The target was a YlxR family protein from Chloroflexota.

Target sequence: MAPKRRRGKHIPQRTCIGCRTVSSKWEMIRVVRTPDGVRVDPTRRLPGRGAYVHANRACWEAAFKRRAFAHALRTTLTQEDIQHLRAFMETLPHEPVNDATQTPTEQGG

Starting nanobody, numbered sequentially along the chain: EVQLVESGGGLVQPGGSLTLSCAASGFTFSILDMAWYRQAPGKKRELVAGILNDGTTTYMDSVKGRFTISRDNAKNSVYLQMNSLRAEDTAVYYCAALATTRPPRLYWGQGTLVTVSS

Predicted structure:
Amino acid sequence: MAPKRRRGKHIPQRTCIGCRTVSSKWEMIRVVRTPDGVRVDPTRRLPGRGAYVHANRACWEAAFKRRAFAHALRTTLTQEDIQHLRAFMETLPHEPVNDATQTPTEQGG
Amino acid sequence: EVQLVESGGGLVQPGGSLTLSCAASGFTFSILDMAWYRQAPGKKRELVAGILNDGTTTYMDSVKGRFTISRDNAKNSVYLQMNSLRAEDTAVYYCAALATTRPPRLYWGQGTLVTVSS
């Protein structure tokens, strides 16, 4: 019979709170409310429900414009929370697609 | 100011293996959370694997069992061992570090290209 690699593999989907489209959570940056404030959780699996935003500047700007972080996390953002989230946004690419899309295939070899 | 230097990318055949390395400087490495992200042509940047300062790891589902992230705090380095490579793993791989400064910052390396091709 066919080999069993990972049958029933399901990639959880989430709605981006910036652009409000659904895609794989692996395409997104998780943000979570903690006792110490709102934290970006790109590598750590903090407990609790999180909010998800695509890893690009446009989605984060939209999330700020719509005040989506406070709504999704059911909290009031402090000035430190806002600074944390904006500082993280500044590290995100503006145009990630153009850089990667234009990468040429390796020469014949 | 964290600086990240990736190495180890290249051209590899399907089923092959590759080890990516990332050397970090400019911060106390032992308190950084480290990660590898990747970005394929026409796609958004995605988390591949992460390792917290306490050694706790996380992986995206499609790489579990094939990729292993590790860190060596004595060498200020993080590694990604990639086995059983597939064409879908072709991407620019970026080392990332989360520094919990005020304000917090996520730092990126410049990326290293991995091409999986027959």

All structures and binding outcomes described here were computed, not measured.

## Trial 1: T57->W and T58->W

Two adjacent threonines in the binder's CDR2 became tryptophans. The starting design could not be placed reliably on the target, so their contacts were unknown. The predicted effect on binding was neutral. The large aromatic side chains did not produce a defined binding mode, and the starting sequence remained the working design.

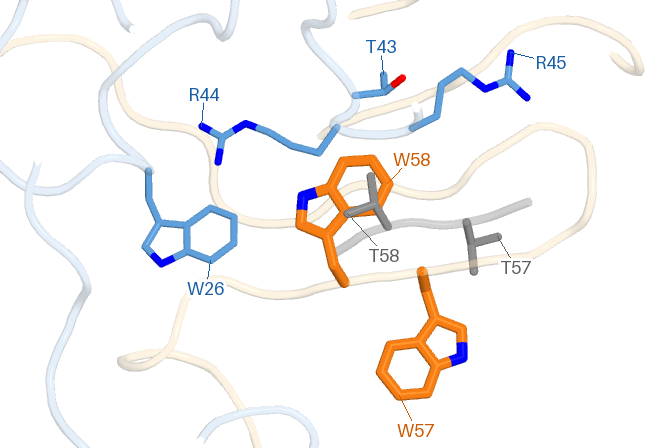
T57->W and T58->W near target W26, T43, R44 and R45, with old side chains gray, new ones orange and target residues blue. The close-ups each come from a single predicted structure, whose polar contacts are dashed; the discussion ignores those that don't recur across predictions.

## Trial 2: T58->D

Binder T58, still without assignable contacts, was changed to aspartate. Computed against the working design, the outcome was strongly positive for binding, and the mutation was kept. The complex could now be modelled, with D58 grazing target W26 and R44. A negative charge may suit this arginine-bearing stretch, although such light contacts did not explain so large a gain.

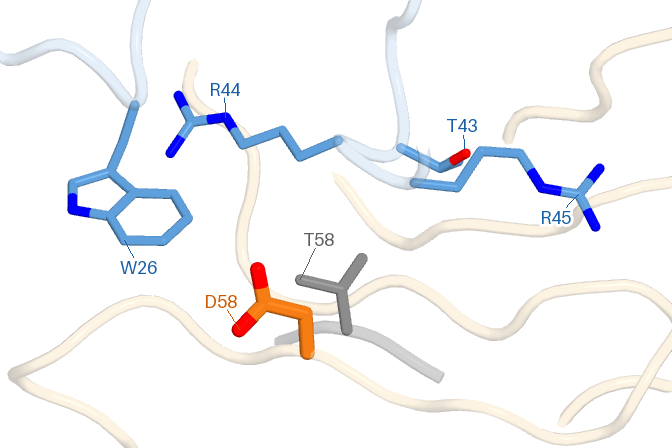
T58->D with target W26, T43, R44 and R45.

## Trial 3: D33->A and L106->Y

D33 in CDR1, which formed a salt bridge with target R45, became alanine. L106 in CDR3, which lay against target F88 and made a backbone hydrogen bond to target T91, became tyrosine. Given both mutations, the binder was expected to bind far worse, and neither was kept. No reliable complex emerged. Loss of the charge pair, crowding by the larger ring, or both could have been responsible.

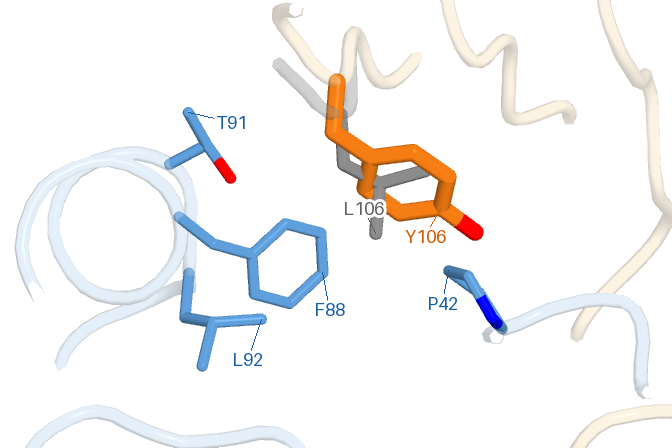
L106->Y overlaid on the earlier design's pose, with target P42, F88, T91 and L92.

## Trial 4: P104->I

P104 in CDR3, which rested against target H84, was replaced with isoleucine. Predicted affinity improved, and I104 joined D58 in the working design. The new residue also contacted H84, so the gain involved no new partner. A branched hydrophobic side chain may have fitted this helix surface better, or removing proline may have relaxed the loop.

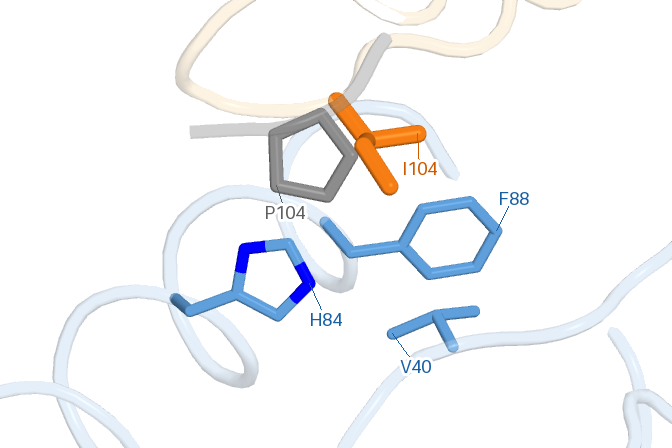
P104->I with target V40, H84 and F88.

## Trial 5: L106->F

Phenylalanine replaced binder L106, which packed against target F88. The mutation greatly weakened the modelled interaction and was dropped. F106 touched both P42 and F88 of the target, but the binder shifted position. The rigid ring probably did not fit the space occupied by leucine, so the added contact may have come at the expense of the wider interface.

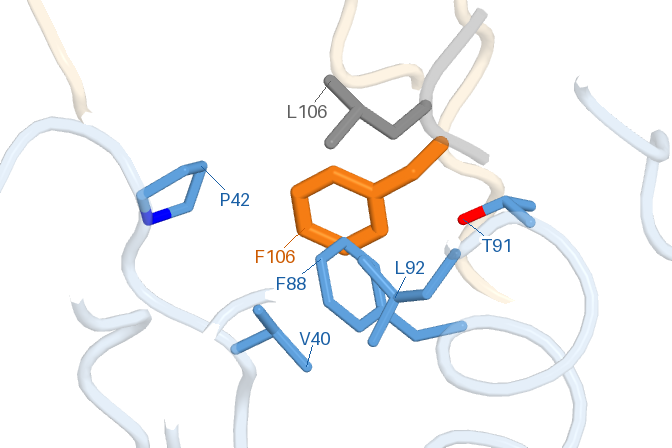
L106->F among target V40, P42, F88, T91 and L92.

## Trial 6: R105->G

R105 in CDR3, in only marginal contact with target T91, became glycine. The effect on predicted binding was severely detrimental, so R105 was retained. The variant had no well-defined position on the target. Losing so slight a contact hardly accounted for this; glycine may instead have loosened the backbone between binder I104 and L106, both of which touched the target.

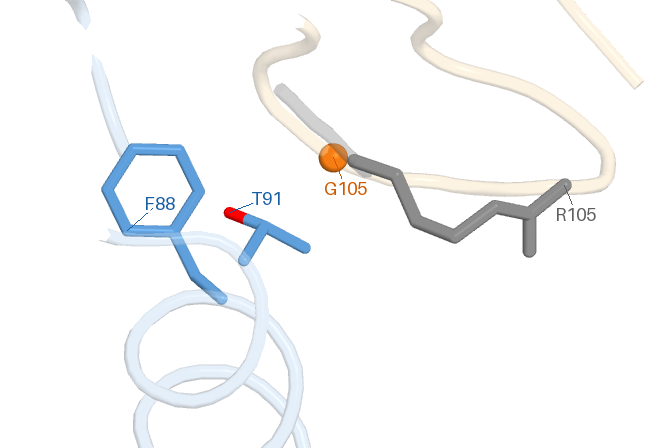
R105->G with target F88 and T91.

## Trial 7: S30->G

S30 in CDR1, which had no persistent contact with the target, was changed to glycine. The computed outcome was essentially flat for binding, and the working design stayed as it was. G30 also lacked a consistent partner, suggesting that this position contributed little to the interface.

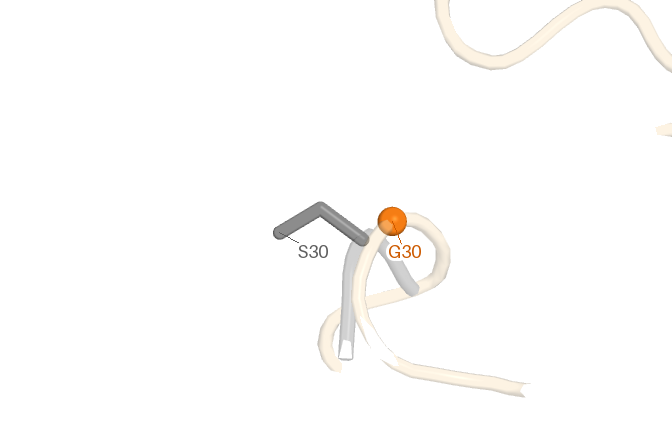
S30->G, with no target residue near enough to be drawn.

## Trial 8: D58->N

Binder D58, which now only brushed target W26, became asparagine. With this mutation the binder was predicted to bind worse, and aspartate was kept. N58 made a glancing contact with target T43. Because asparagine is similar in size but uncharged, the comparison suggested that the negative charge helped, perhaps through longer-range attraction to the target's arginines.

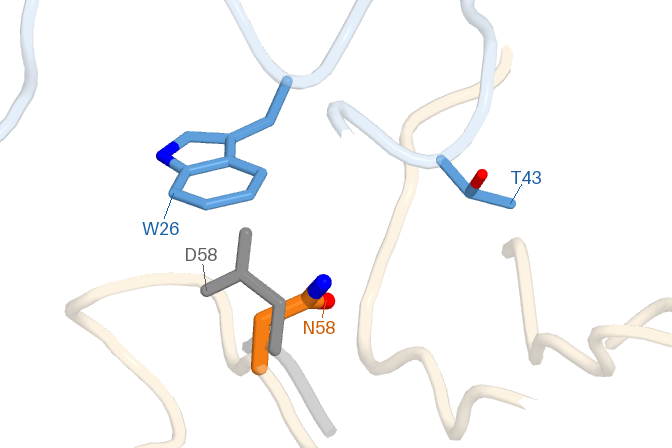
D58->N with target W26 and T43.

## Trial 9: F29->S and D58->V

F29 in CDR1, which had no stable target contact, became serine, while D58 in CDR2, at the edge of target W26, became valine. Predicted affinity was sharply reduced, and the pair was discarded. The binder could no longer be placed with confidence. Valine removed an apparently useful charge, but losing F29 might also have disturbed the internal packing of CDR1, and the two effects could not be separated.

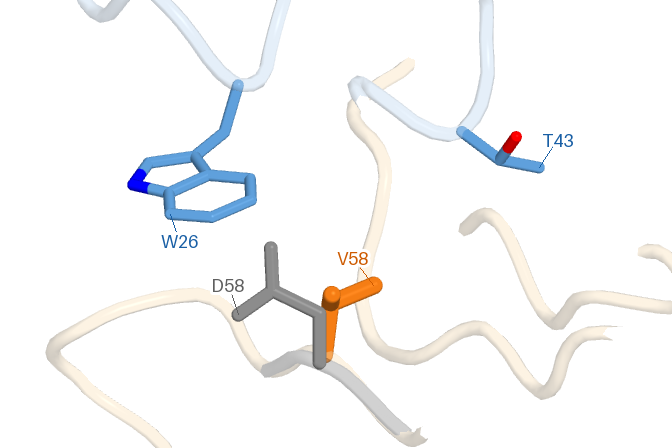
D58->V superimposed on the earlier design's pose, with target W26 and T43.

## Trial 10: D33->S

Serine replaced binder D33, the salt-bridge partner of target R45. This single mutation greatly weakened the predicted interaction and was not carried forward. No dependable binding mode remained. Serine can form hydrogen bonds but is shorter and neutral, so polarity alone seemed insufficient to hold the arginine.

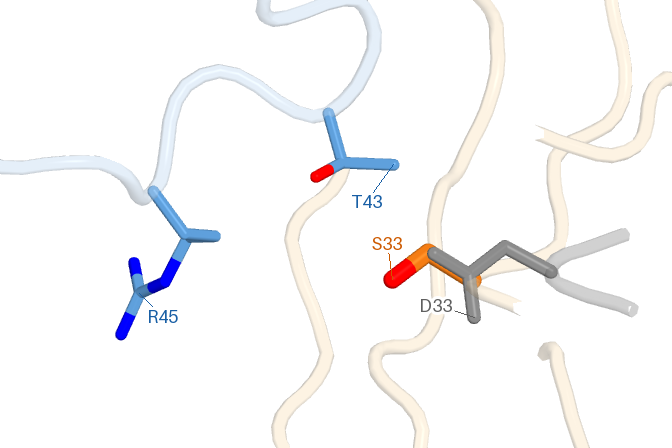
D33->S with target T43 and R45.

## Trial 11: I104->V

Binder I104, which lay against target H84, was shortened to valine. The effect on computed binding was about neutral, and isoleucine stayed. V104 packed against target F88, while the neighbouring binder P103 took up contact with H84. The loop appeared able to cover this helix with either branched hydrophobic residue by redistributing its contacts.

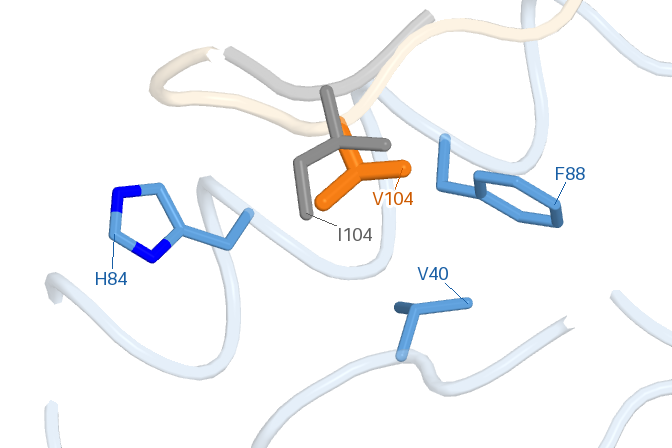
I104->V with target V40, H84 and F88.

## Trial 12: L106->H

Binder L106, in contact with target F88, was changed to histidine. Relative to the working design, the computed outcome was strongly negative for binding, and leucine was retained. The model was too uncertain to assign new contacts. Histidine is both planar and more polar than leucine, and either property could have suited this hydrophobic site poorly.

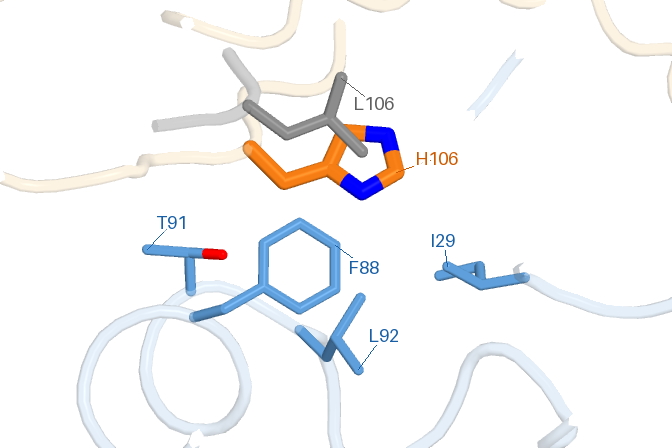
L106->H with target I29, F88, T91 and L92.

## Trial 13: L106->D

The same CDR3 leucine, packed against target F88, was next replaced with aspartate. Given this mutation, the binder was expected to bind far worse, and the variant was set aside. It adopted no clear orientation on the target. A carboxylate beside F88 would probably have to shed water without gaining a charged partner, while also giving up leucine's nonpolar contact.

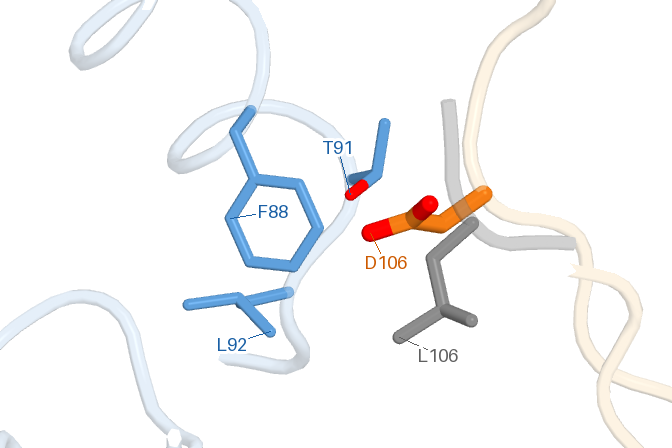
L106->D overlaid on the earlier design's pose, with target F88, T91 and L92.

## Trial 14: L52->E

L52 in CDR2, which lay across target T43 and R45, became glutamate. Modelled affinity fell steeply, and L52 was kept. The complex could not be predicted reliably. Although an acid near an arginine might look complementary, leucine probably covered the nonpolar parts of the threonine and arginine side chains. Glutamate may also have been repelled by binder D33, which already engaged that arginine.

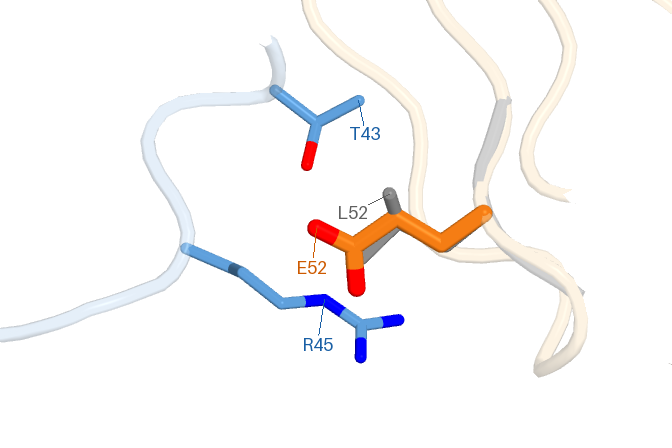
L52->E laid onto the earlier design's pose, with target T43 and R45.

## Trial 15: L52->D and L98->N

Binder L52, in contact with target T43 and R45, became aspartate, and L98 in CDR3, which rested on target P42, became asparagine. Together they greatly weakened the computed interaction, and neither was adopted. The new side chains could not be placed with any certainty. Both mutations removed hydrophobic surface facing the same target loop, a plausible cause, although their separate contributions were unresolved.

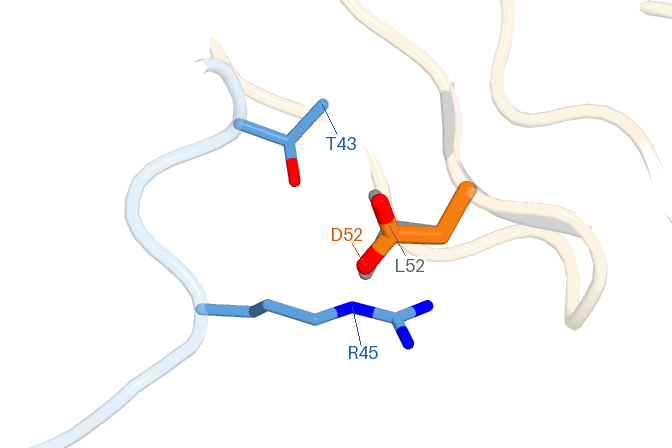
L52->D superimposed on the earlier design's pose, with target T43 and R45.

## Trial 16: Y59->W

Y59 in CDR2, which lightly touched target W26, was enlarged to tryptophan. The predicted effect on binding was highly detrimental, so tyrosine remained. No convincing bound arrangement was obtained. The faint original contact did not explain the loss; the bulkier indole may have disturbed the binder's own structure around CDR2.

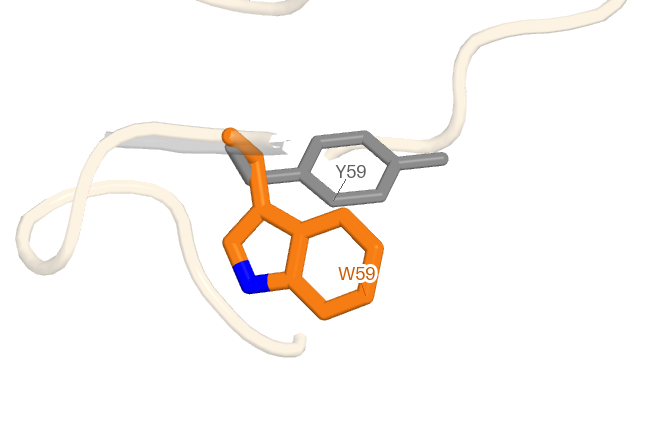
Y59->W overlaid on the earlier design's pose, with no target residue close enough to be drawn.

## Trial 17: D33->V

Binder D33, paired with target R45, was changed to valine. Computed against the working design, the result was strongly negative for binding, and aspartate was retained. The binder lost its defined placement. Valine, like serine, could not form a salt bridge, which supported the inference that this position needed its negative charge.

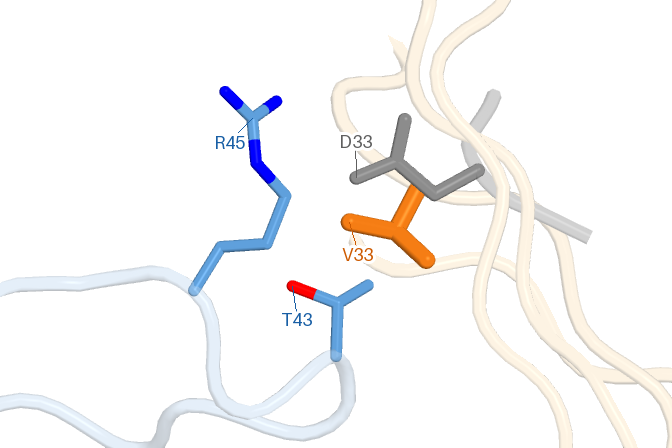
D33->V with target T43 and R45.

## Trial 18: L98->I and R105->K

In CDR3, L98, which packed against target P42, became isoleucine, and R105, which grazed target T91, became lysine. With both mutations the binder was predicted to bind better, and both entered the working design. I98 contacted target P42 and T43, whereas K105 had no lasting partner. Elsewhere, binder D33 gained a hydrogen bond to target T43, binder N53 gained one to target R45, and binder P103 settled against target H84. Isoleucine may have seated the binder more closely on the target loop, but lysine could also have altered CDR3, and neither mutation was tested alone.

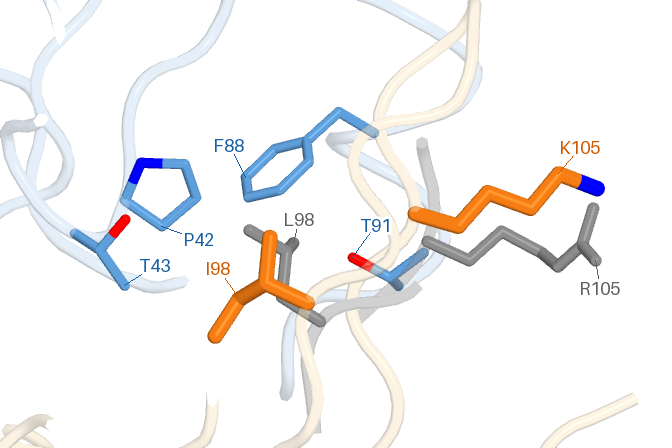
L98->I and R105->K with target P42, T43, F88 and T91.

## Final design and target preferences

The best design carried T58->D, L98->I, P104->I and R105->K. It was predicted to bind far better than the starting nanobody, and its interface was modelled with moderate confidence.

Final sequence: EVQLVESGGGLVQPGGSLTLSCAASGFTFSILDMAWYRQAPGKKRELVAGILNDGTTDYMDSVKGRFTISRDNAKNSVYLQMNSLRAEDTAVYYCAAIATTRPIKLYWGQGTLVTVSS

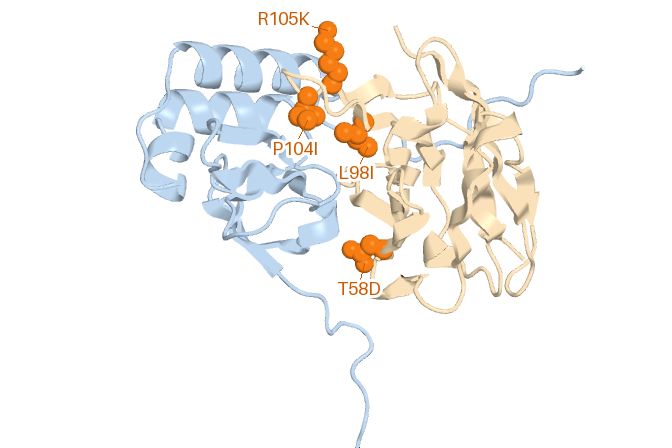
The whole final complex, with the target pale blue, the binder pale orange and side chains that differ from the start as orange spheres.

At the target loop containing P42, T43 and R45, the predictions favored a charge pair flanked by hydrophobic packing: aspartate at binder position 33, leucine at 52 and an aliphatic residue at 98. The best combination had isoleucine at 98 together with lysine at 105. At binder position 58, aspartate was preferred to threonine or asparagine despite making little direct contact.

At the target helix bearing H84 and F88, the predictions favored branched aliphatic residues in CDR3, namely isoleucine or valine at 104 and leucine at 106. The final model also placed binder L47 and M60 against target W26, and paired binder K44 and R102 with target E95 and E80, respectively, although these binder positions were never varied.

The predictions argued against neutral residues at binder position 33, acids at 52, rings or a negative charge at 106, glycine at 105 and tryptophan at 59. The last two replaced residues that scarcely touched the target, so sparse contact alone did not mark a position as safe to change.